Researcher: The target is a nucleotidyltransferase family protein from Paenibacillus, possibly just one domain of it.

Target sequence: MITCAHQVGKWSFHEAEQRILTWIAEDEIRMSELQAVRELNLPDWCIGAGYVRNLVWDKLHRYAEPTPLNDVDVVYYDPLCTQESMEKLYEQALQAKLPYRKWSFKNQARMHMLNGNEPFVSTADAMMHWPELMTAVGVRMEPDGALTFICPWGEQALQDLMAMHIRQSPKFKDRVYYEARVRNKGWQVTWPYVRMK

Starting design, an 83-residue minibinder: DIIKEFIKRLAEHLDPEESREYMKRVRELMRDNAGQDISDADMETELVSAFQQIRRARANNQNDDDDYSDDSDRRRRRRRRRR

Co-folded model of the target and the binder:
């Protein structure tokens, strides 16, 4: 009989944040991508969603090879220039430089109209309306090269991410869409320890 | 030319004053890279960065509506007189 101590410890915010940023800093591909996006000098930007979540869940499952991540979402907040054509120019620039990802740039200053929300005031504010708490995370590289973790839901989202829990955002009201989305994403197939909450 | 079109598309998002400053920065950027083996992708990155710098400098240092942009106080909204 194997005696195992199940150490399911609650992560402090600081401990989890530092662990995630260390994993990102050790990822040479992500670091080069963060640098390329930083060079665009976009206001209030981060790379979010699966860019952080998938890395964390790969590490927690101790996978030797990263699971596929082709689509990468860069979000930013520019209320002075909200035309979709600007997003396409940023996509063109980054796609030409780093063609192995499918880059998406979305100005959060225009996204409220697509979802019927009140106008957002920042990238972090817009992220609070994403469907899952653990998806509403991001990372930015600062001008000096330091990494900043973006987590508007704070401790709850970080605990969900580290505990491998899928939780609907309280600001995302369309439960039917949410359930279909989670089903179609197949996260629990890719990461068998992930649980709905 | 991919680069010329990229510059044109960026400049279309600027007002005339911003566009003049941007084109000045673009000329400097082209001079600084003359004779360099810079890729189109790296040049596009530089062009976007310069665009953002123009926009930030304008937002921070100049306000045609004055430094008090929150004087969007619309109390000048006149009351209609009924006849």
């Amino acid at each position: 009989m194997i005696t195992c101590a199940h150490q399911v410890g609650k992560w402090s915010f600081h401990e989890a944040e530092q662990r995630i940023l260390t994993w990102i800093a050790e990822d040479e591909i992500r670091m080069s991508e963060l640098q390329a996006v930083r060079e665009l000098n976009l206001p209030d930007w981060c790379i979010g969603a699966g860019y952080v979540r998938n890395l964390v869940w790969d590490k927690l499952h101790r996978y030797a090879e990263p699971t596929p991540l082709n689509d990468v979402d860069v979000v930013y907040y520019d209320p002075l220039c909200t035309q979709e054509s600007m997003e396409k120019l940023y996509e063109q620039a980054l796609q030409a430089k780093l063609p192995y990802r499918k880059w998406s740039f979305k100005n959060q200053a225009r996204m409220h109209m697509l979802n019927g929300n009140e106008p957002f005031v920042s990238t972090a504010d817009a992220m609070m309306h994403w469907p899952e708490l653990m998806t509403a995370v991001g990372v930015r590289m600062e001008p000096d090269g330091a990494l900043t973790f973006i987590c508007p839901w704070g401790e709850q989202a970080l605990q969900d991410l580290m505990a491998m829990h899928i939780r609907q955002s309280p600001k995302f009201k369309d439960r039917v869409y949410y359930e279909a989305r989670v089903r179609n994403k197949g996260w629990q197939v890719t990461w068998p320890y992930v649980r709905m909450k | 030319d991919i680069i010329k079109e990229f510059i044109k598309r960026l400049a279309e998002h600027l007002d005339p004053e911003e566009s003049r400053e941007y084109m000045k920065r673009v000329r400097e950027l082209m001079r600084d890279n003359a004779g360099q083996d810079i890729s189109d992708a790296d040049m596009e990155t530089e062009l976007v960065s310069a665009f953002q710098q123009i926009r930030r400098a304008r937002a921070n240092n100049q306000n045609d509506d004055d430094d008090y942009s929150d004087d969007s106080d619309r109390r000048r909204r006149r009351r209609r007189r009924r006849r």

How does the design sit?

Modeller: All structures and binding outcomes here are computed rather than measured. The binder docks through helices 1 and 3. From helix 1, Phe6, Arg9, Leu10 and His13 lie along the target's stretch from Cys81 to Gln92. Helix 3 runs from Ala41 and Asp42, beside the target's Lys97, through Val48 and Phe51, against its Leu40, Tyr90 and Met86, to Arg55 and Arg56, which reach its loops.

Researcher: Can you help me understand how Phe6Leu affects recognition of the target?

Modeller: Predicted recognition suffers badly. The binder's Phe6 rests against the target's Leu89 and Gln92, and with leucine the complex cannot be placed reliably. Leucine is hydrophobic too, but probably covers that surface less well than a flat ring.

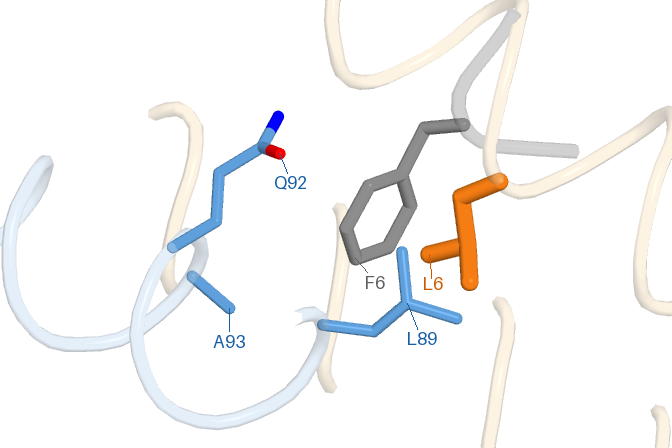
Phe6Leu overlaid on the earlier pose near the target's Leu89, Gln92 and Ala93, with the old side chain gray, the new one orange and target residues blue. The close-ups each come from a single predicted structure, whose polar contacts are dashed; the text goes by what most predictions agree on, which may be fewer bonds.

Researcher: Does Ser49Ala leave binding unchanged?

Modeller: No, predicted binding falls sharply and the pose becomes uncertain. Ser49, on binder helix 3, only grazes the target's Glu39, Leu40 and Asn41, so its contacts don't explain a loss this large.

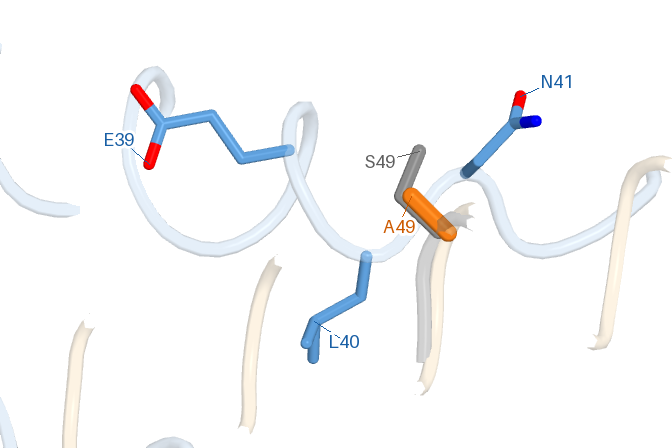
Ser49Ala beside the target's Glu39, Leu40 and Asn41.

Researcher: Is the Gln53Arg variant likely to gain or lose affinity?

Modeller: It is expected to lose affinity. Both side chains merely brush the target's Asn41 from helix 3. Extra positive charge near the binder's Arg55 and Arg56 might be unfavorable, but the contacts show no cause.

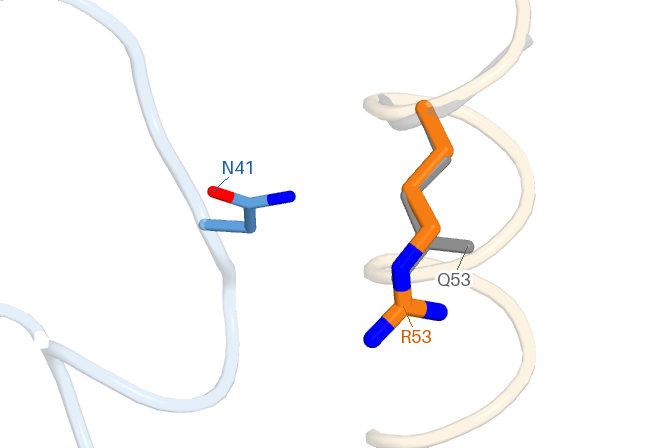
Gln53Arg near the target's Asn41.

Researcher: What does Leu10Val do to recognition?

Modeller: Predicted recognition is much poorer, with no dependable pose. The binder's Leu10 nestles against the target's Met86 and Leu89. Valine may be too short to reach them, and its branching close to the backbone suits a helix less well.

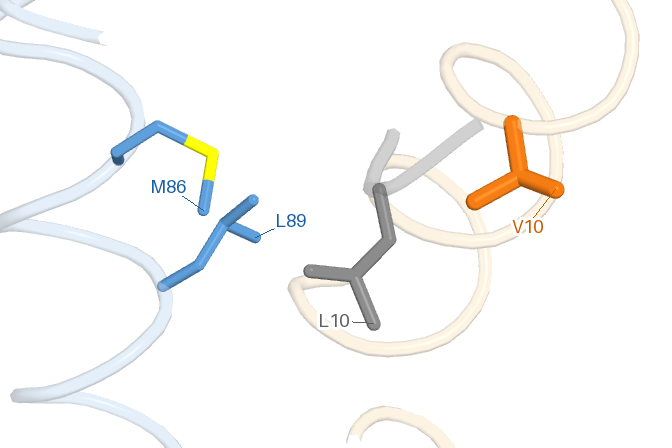
Leu10Val overlaid on the earlier pose, with the target's Met86 and Leu89.

Researcher: Is binding the same with Arg9Leu?

Modeller: No, computed binding drops steeply. The binder's Arg9 lies against the target's Leu89 and hydrogen-bonds to its Gln92. Leucine can offer a greasy surface but no such bond, which may be why the variant finds no clear placement.

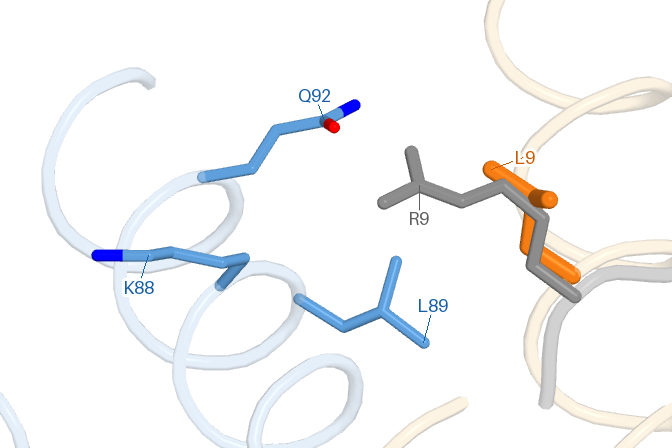
Arg9Leu with the target's Lys88, Leu89 and Gln92.

Researcher: Would you expect Phe6Trp to gain or lose affinity?

Modeller: To lose a great deal. Tryptophan keeps an aromatic ring where phenylalanine meets the target's Leu89 and Gln92, yet the docking becomes unreliable. With leucine also disfavored, I infer that this site is selective for shape.

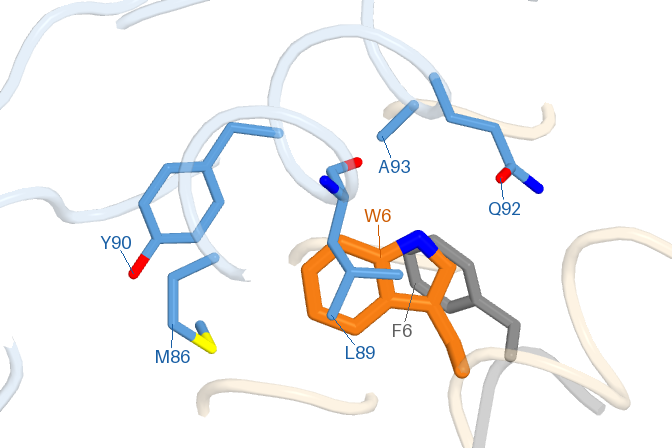
Phe6Trp overlaid on the earlier pose, with the target's Met86, Leu89, Tyr90, Gln92 and Ala93.

Researcher: How does Arg56Phe affect recognition?

Modeller: Modelled recognition suffers heavily. The binder's Arg56 leans on the target's loop residue Asn41 and hydrogen-bonds to both its backbone and its side chain. A phenyl ring cannot donate those bonds, a plausible reason why no convincing pose emerges.

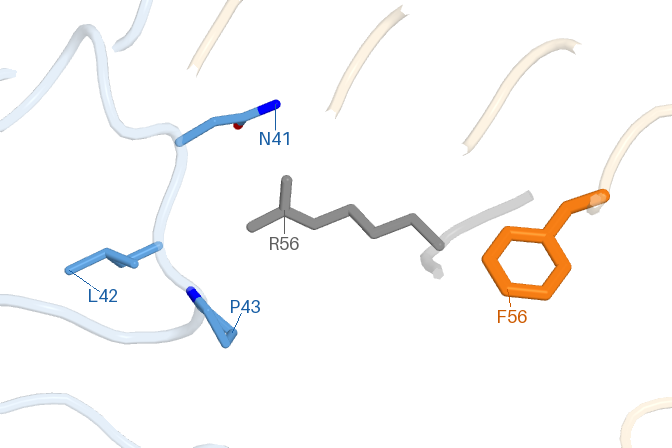
Arg56Phe by the target's Asn41, Leu42 and Pro43.

Researcher: Does binding hold steady with Arg55Ile?

Modeller: No, it is predicted to be far weaker, and the pose is in doubt. The binder's Arg55 forms a salt bridge with the target's Asp78. Isoleucine presumably lacks the reach and polarity to engage that loop.

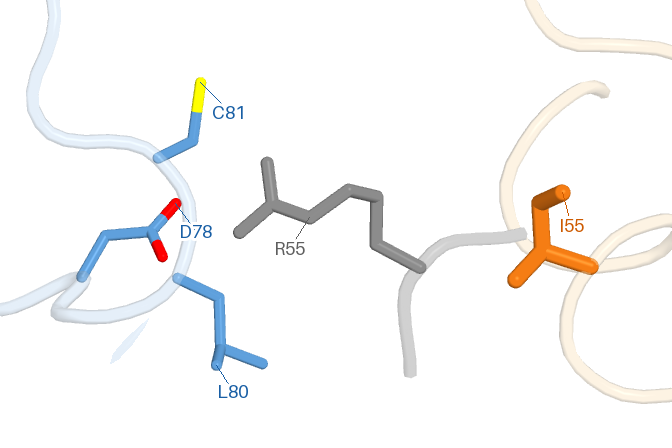
Arg55Ile facing the target's Asp78, Leu80 and Cys81.

Researcher: Assess whether Thr45Ile is likely to gain or lose affinity.

Modeller: It is predicted to gain affinity, and becomes the working design. On helix 3, Thr45 sits against the target's Glu39 and Leu40. Isoleucine keeps those contacts and also reaches its Lys97. Glutamate and lysine have hydrocarbon stems beneath their charged tips, so a larger nonpolar side chain probably packs better here.

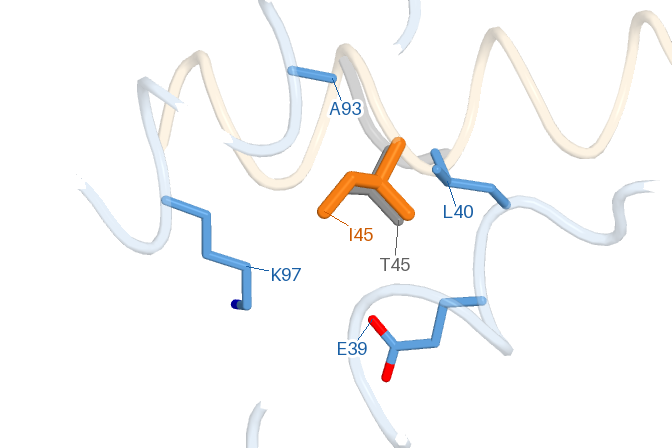
Thr45Ile among the target's Glu39, Leu40, Ala93 and Lys97.

Researcher: On that background, what is the effect of Arg9Trp on recognition?

Modeller: Predicted recognition falls far below the working design's, without a trustworthy pose. Like leucine, tryptophan fails to stand in for arginine against the target's Leu89 and Gln92. The site seems to favor a flexible chain with a polar tip.

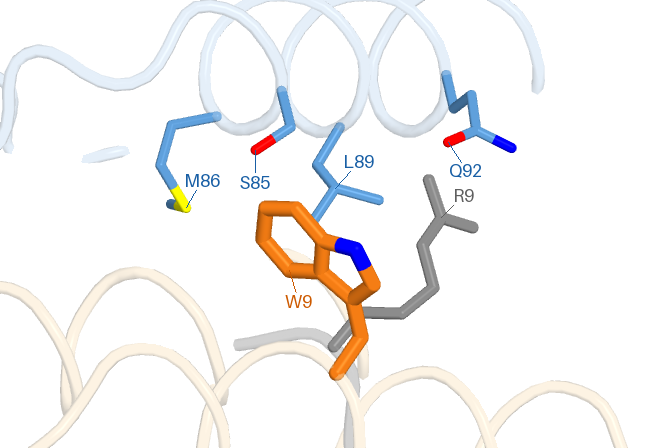
Arg9Trp with the target's Ser85, Met86, Leu89 and Gln92.

Researcher: With Ile45 present, does Phe6Leu leave binding unchanged?

Modeller: No, computed binding again goes down sharply and the placement is unresolved. The gain on helix 3 apparently cannot make up for losing the ring against the target's Leu89 and Gln92.

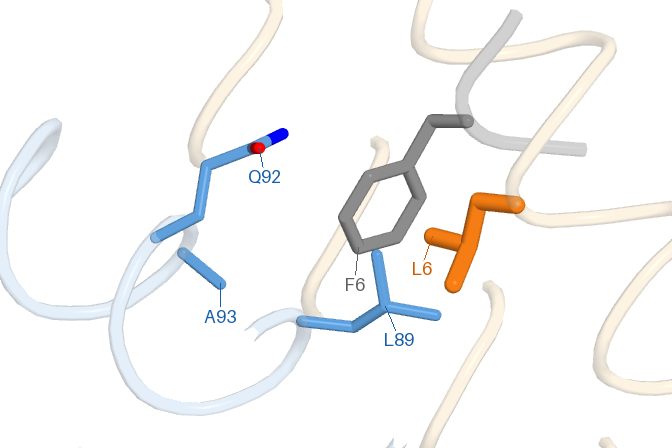
Phe6Leu near the target's Leu89, Gln92 and Ala93.

Researcher: Is Phe6Tyr likely to raise or lower affinity?

Modeller: Predicted affinity is much lower, and no secure pose remains. Tyrosine adds only a hydroxyl to the ring that meets the target's Leu89 and Gln92. That group may crowd the site or be buried without a partner. Together, the three replacements suggest a close fit to phenylalanine.

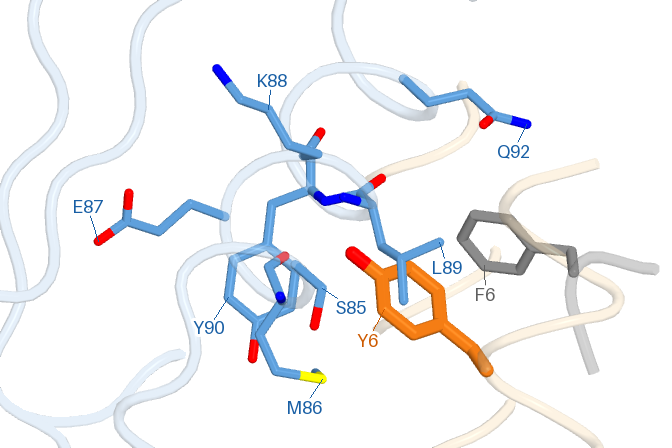
Phe6Tyr overlaid on the earlier pose, with the target's Ser85 through Tyr90 and Gln92.

Researcher: Help me understand what Glu44Met does to recognition.

Modeller: Predicted recognition improves greatly, and this substitution joins Thr45Ile in the working design. Glu44, on binder helix 3, hydrogen-bonds to the target's Gln92 and touches its Ala93. Methionine gives up the bond and lies against both residues. My reading is that nonpolar packing, without the cost of stripping water from a charged group, is worth more here than the hydrogen bond.

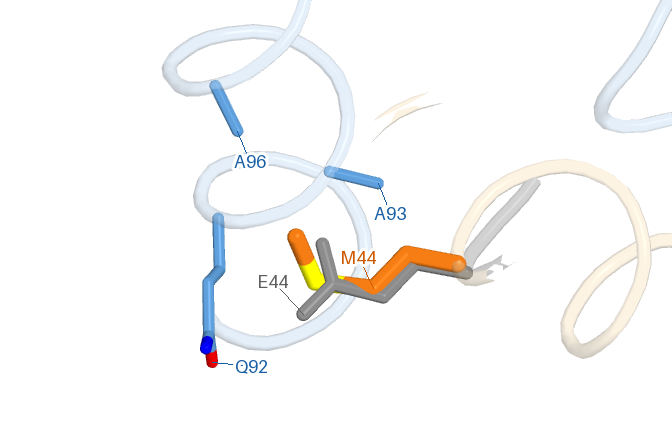
Glu44Met against the target's Gln92, Ala93 and Ala96.

Researcher: Does Asp73Val leave binding as it is?

Modeller: Yes, predicted binding is about the same, so the working design keeps Asp73. This position is on binder helix 4, and neither side chain makes lasting contact with the target.

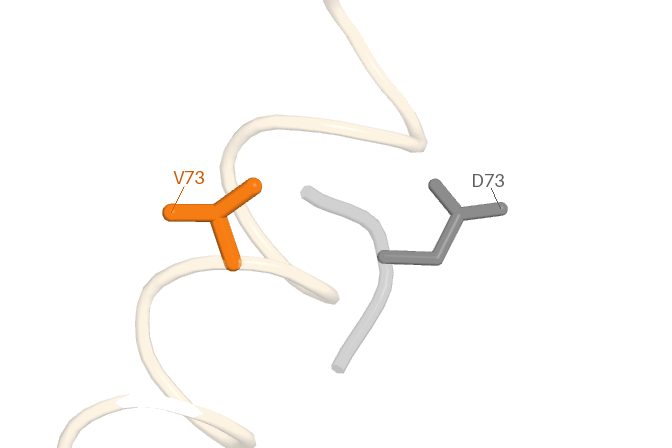
Asp73Val with the old binder overlaid on the new pose and no target residue close enough to draw.

Researcher: Should Gln52Asn gain or lose affinity?

Modeller: Probably neither, as computed affinity holds. The binder's Gln52 touches the target's Asn41 and hydrogen-bonds to its Tyr90. Asparagine does both and adds a bond to the target's Leu40 backbone, while the binder's Ser49 gains one to the Glu39 backbone. New hydrogen bonds often just replace bonds to water, which may explain the lack of benefit. Gln52 stays.

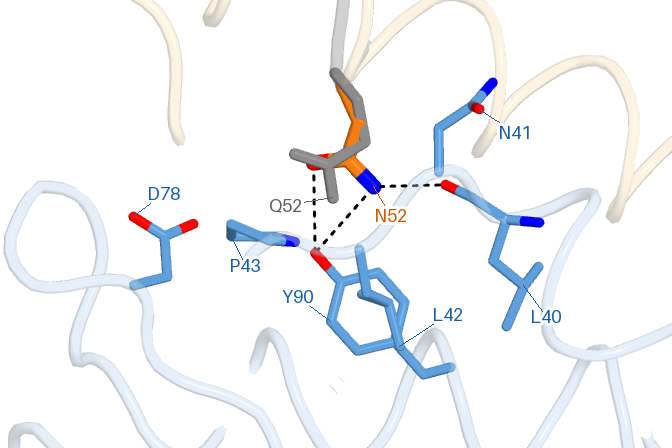
Gln52Asn among the target's Leu40, Asn41, Leu42, Pro43, Asp78 and Tyr90.

Researcher: How does recognition respond to Arg81Ala?

Modeller: It looks essentially the same in the prediction, and the substitution is not kept. On binder helix 4, neither arginine nor alanine engages the target consistently.

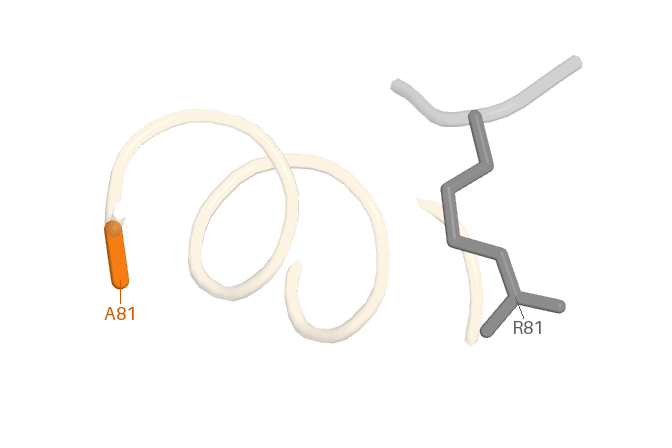
Arg81Ala with the old binder overlaid on the new pose and no target residue near enough to show.

Researcher: Is binding unchanged by Gln53Ser?

Modeller: Yes, predicted binding is about level, so Gln53 stays. Serine skims the target's Asn41 as glutamine does, and the binder's Gln52 picks up a contact with the target's Leu42 to no clear advantage. This position accepts a small neutral side chain more readily than arginine.

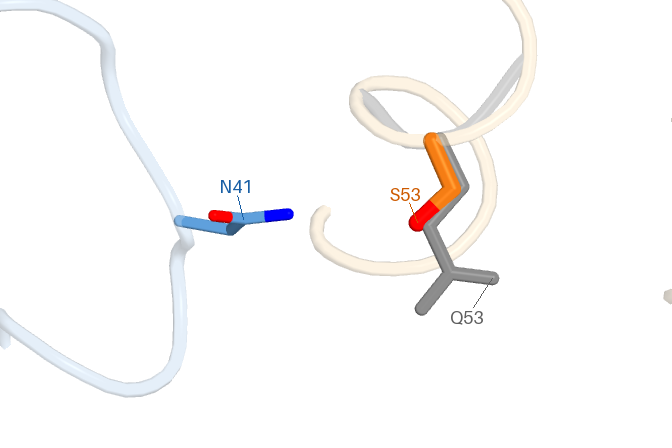
Gln53Ser near the target's Asn41.

Researcher: Which design comes out best overall?

Modeller: The one carrying Glu44Met/Thr45Ile. Its modelled interface is confident, and it is predicted to bind far better than the starting design.

Final sequence: DIIKEFIKRLAEHLDPEESREYMKRVRELMRDNAGQDISDADMMIELVSAFQQIRRARANNQNDDDDYSDDSDRRRRRRRRRR

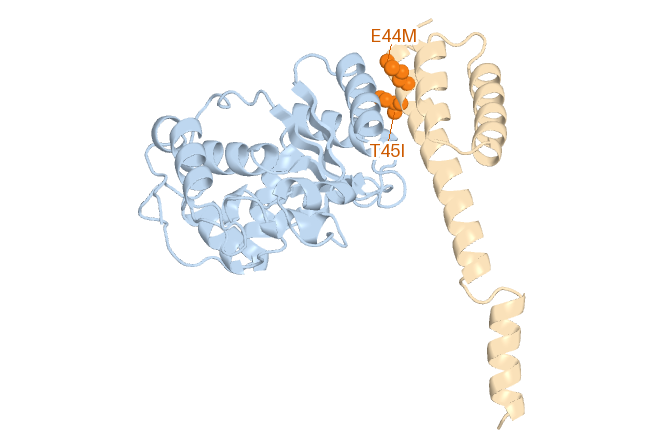
The whole final complex, with the target pale blue, the binder pale orange and the Glu44Met/Thr45Ile side chains as orange spheres.

Researcher: So what does this target want from a binder?

Modeller: The predictions favor nonpolar packing along the target's helices. On binder helix 1, that means Phe6 and Leu10 over the target's Leu89, Gln92 and Met86, with Arg9 adding a hydrogen bond to Gln92. On helix 3, it means Met44 against the target's Gln92 and Ala93, and Ile45 against its Glu39, Leu40 and Lys97. The binder's His13, Ala41, Asp42, Val48 and Phe51 also make contact, but no trial tests them.

At the target's loops, the predictions favor polar side chains: an amide at binder position 52 for Tyr90, Arg56 for Asn41, and Arg55, which in the final model meets Leu80 and its backbone instead of Asp78.

They argue against replacing the binder's Phe6 even with close relatives, shortening Leu10, putting hydrophobic residues at positions 9, 55 or 56, or placing arginine at 53. They also favor keeping Ser49, though its contacts don't say why, and show nothing gained from the substitutions tried on helix 4.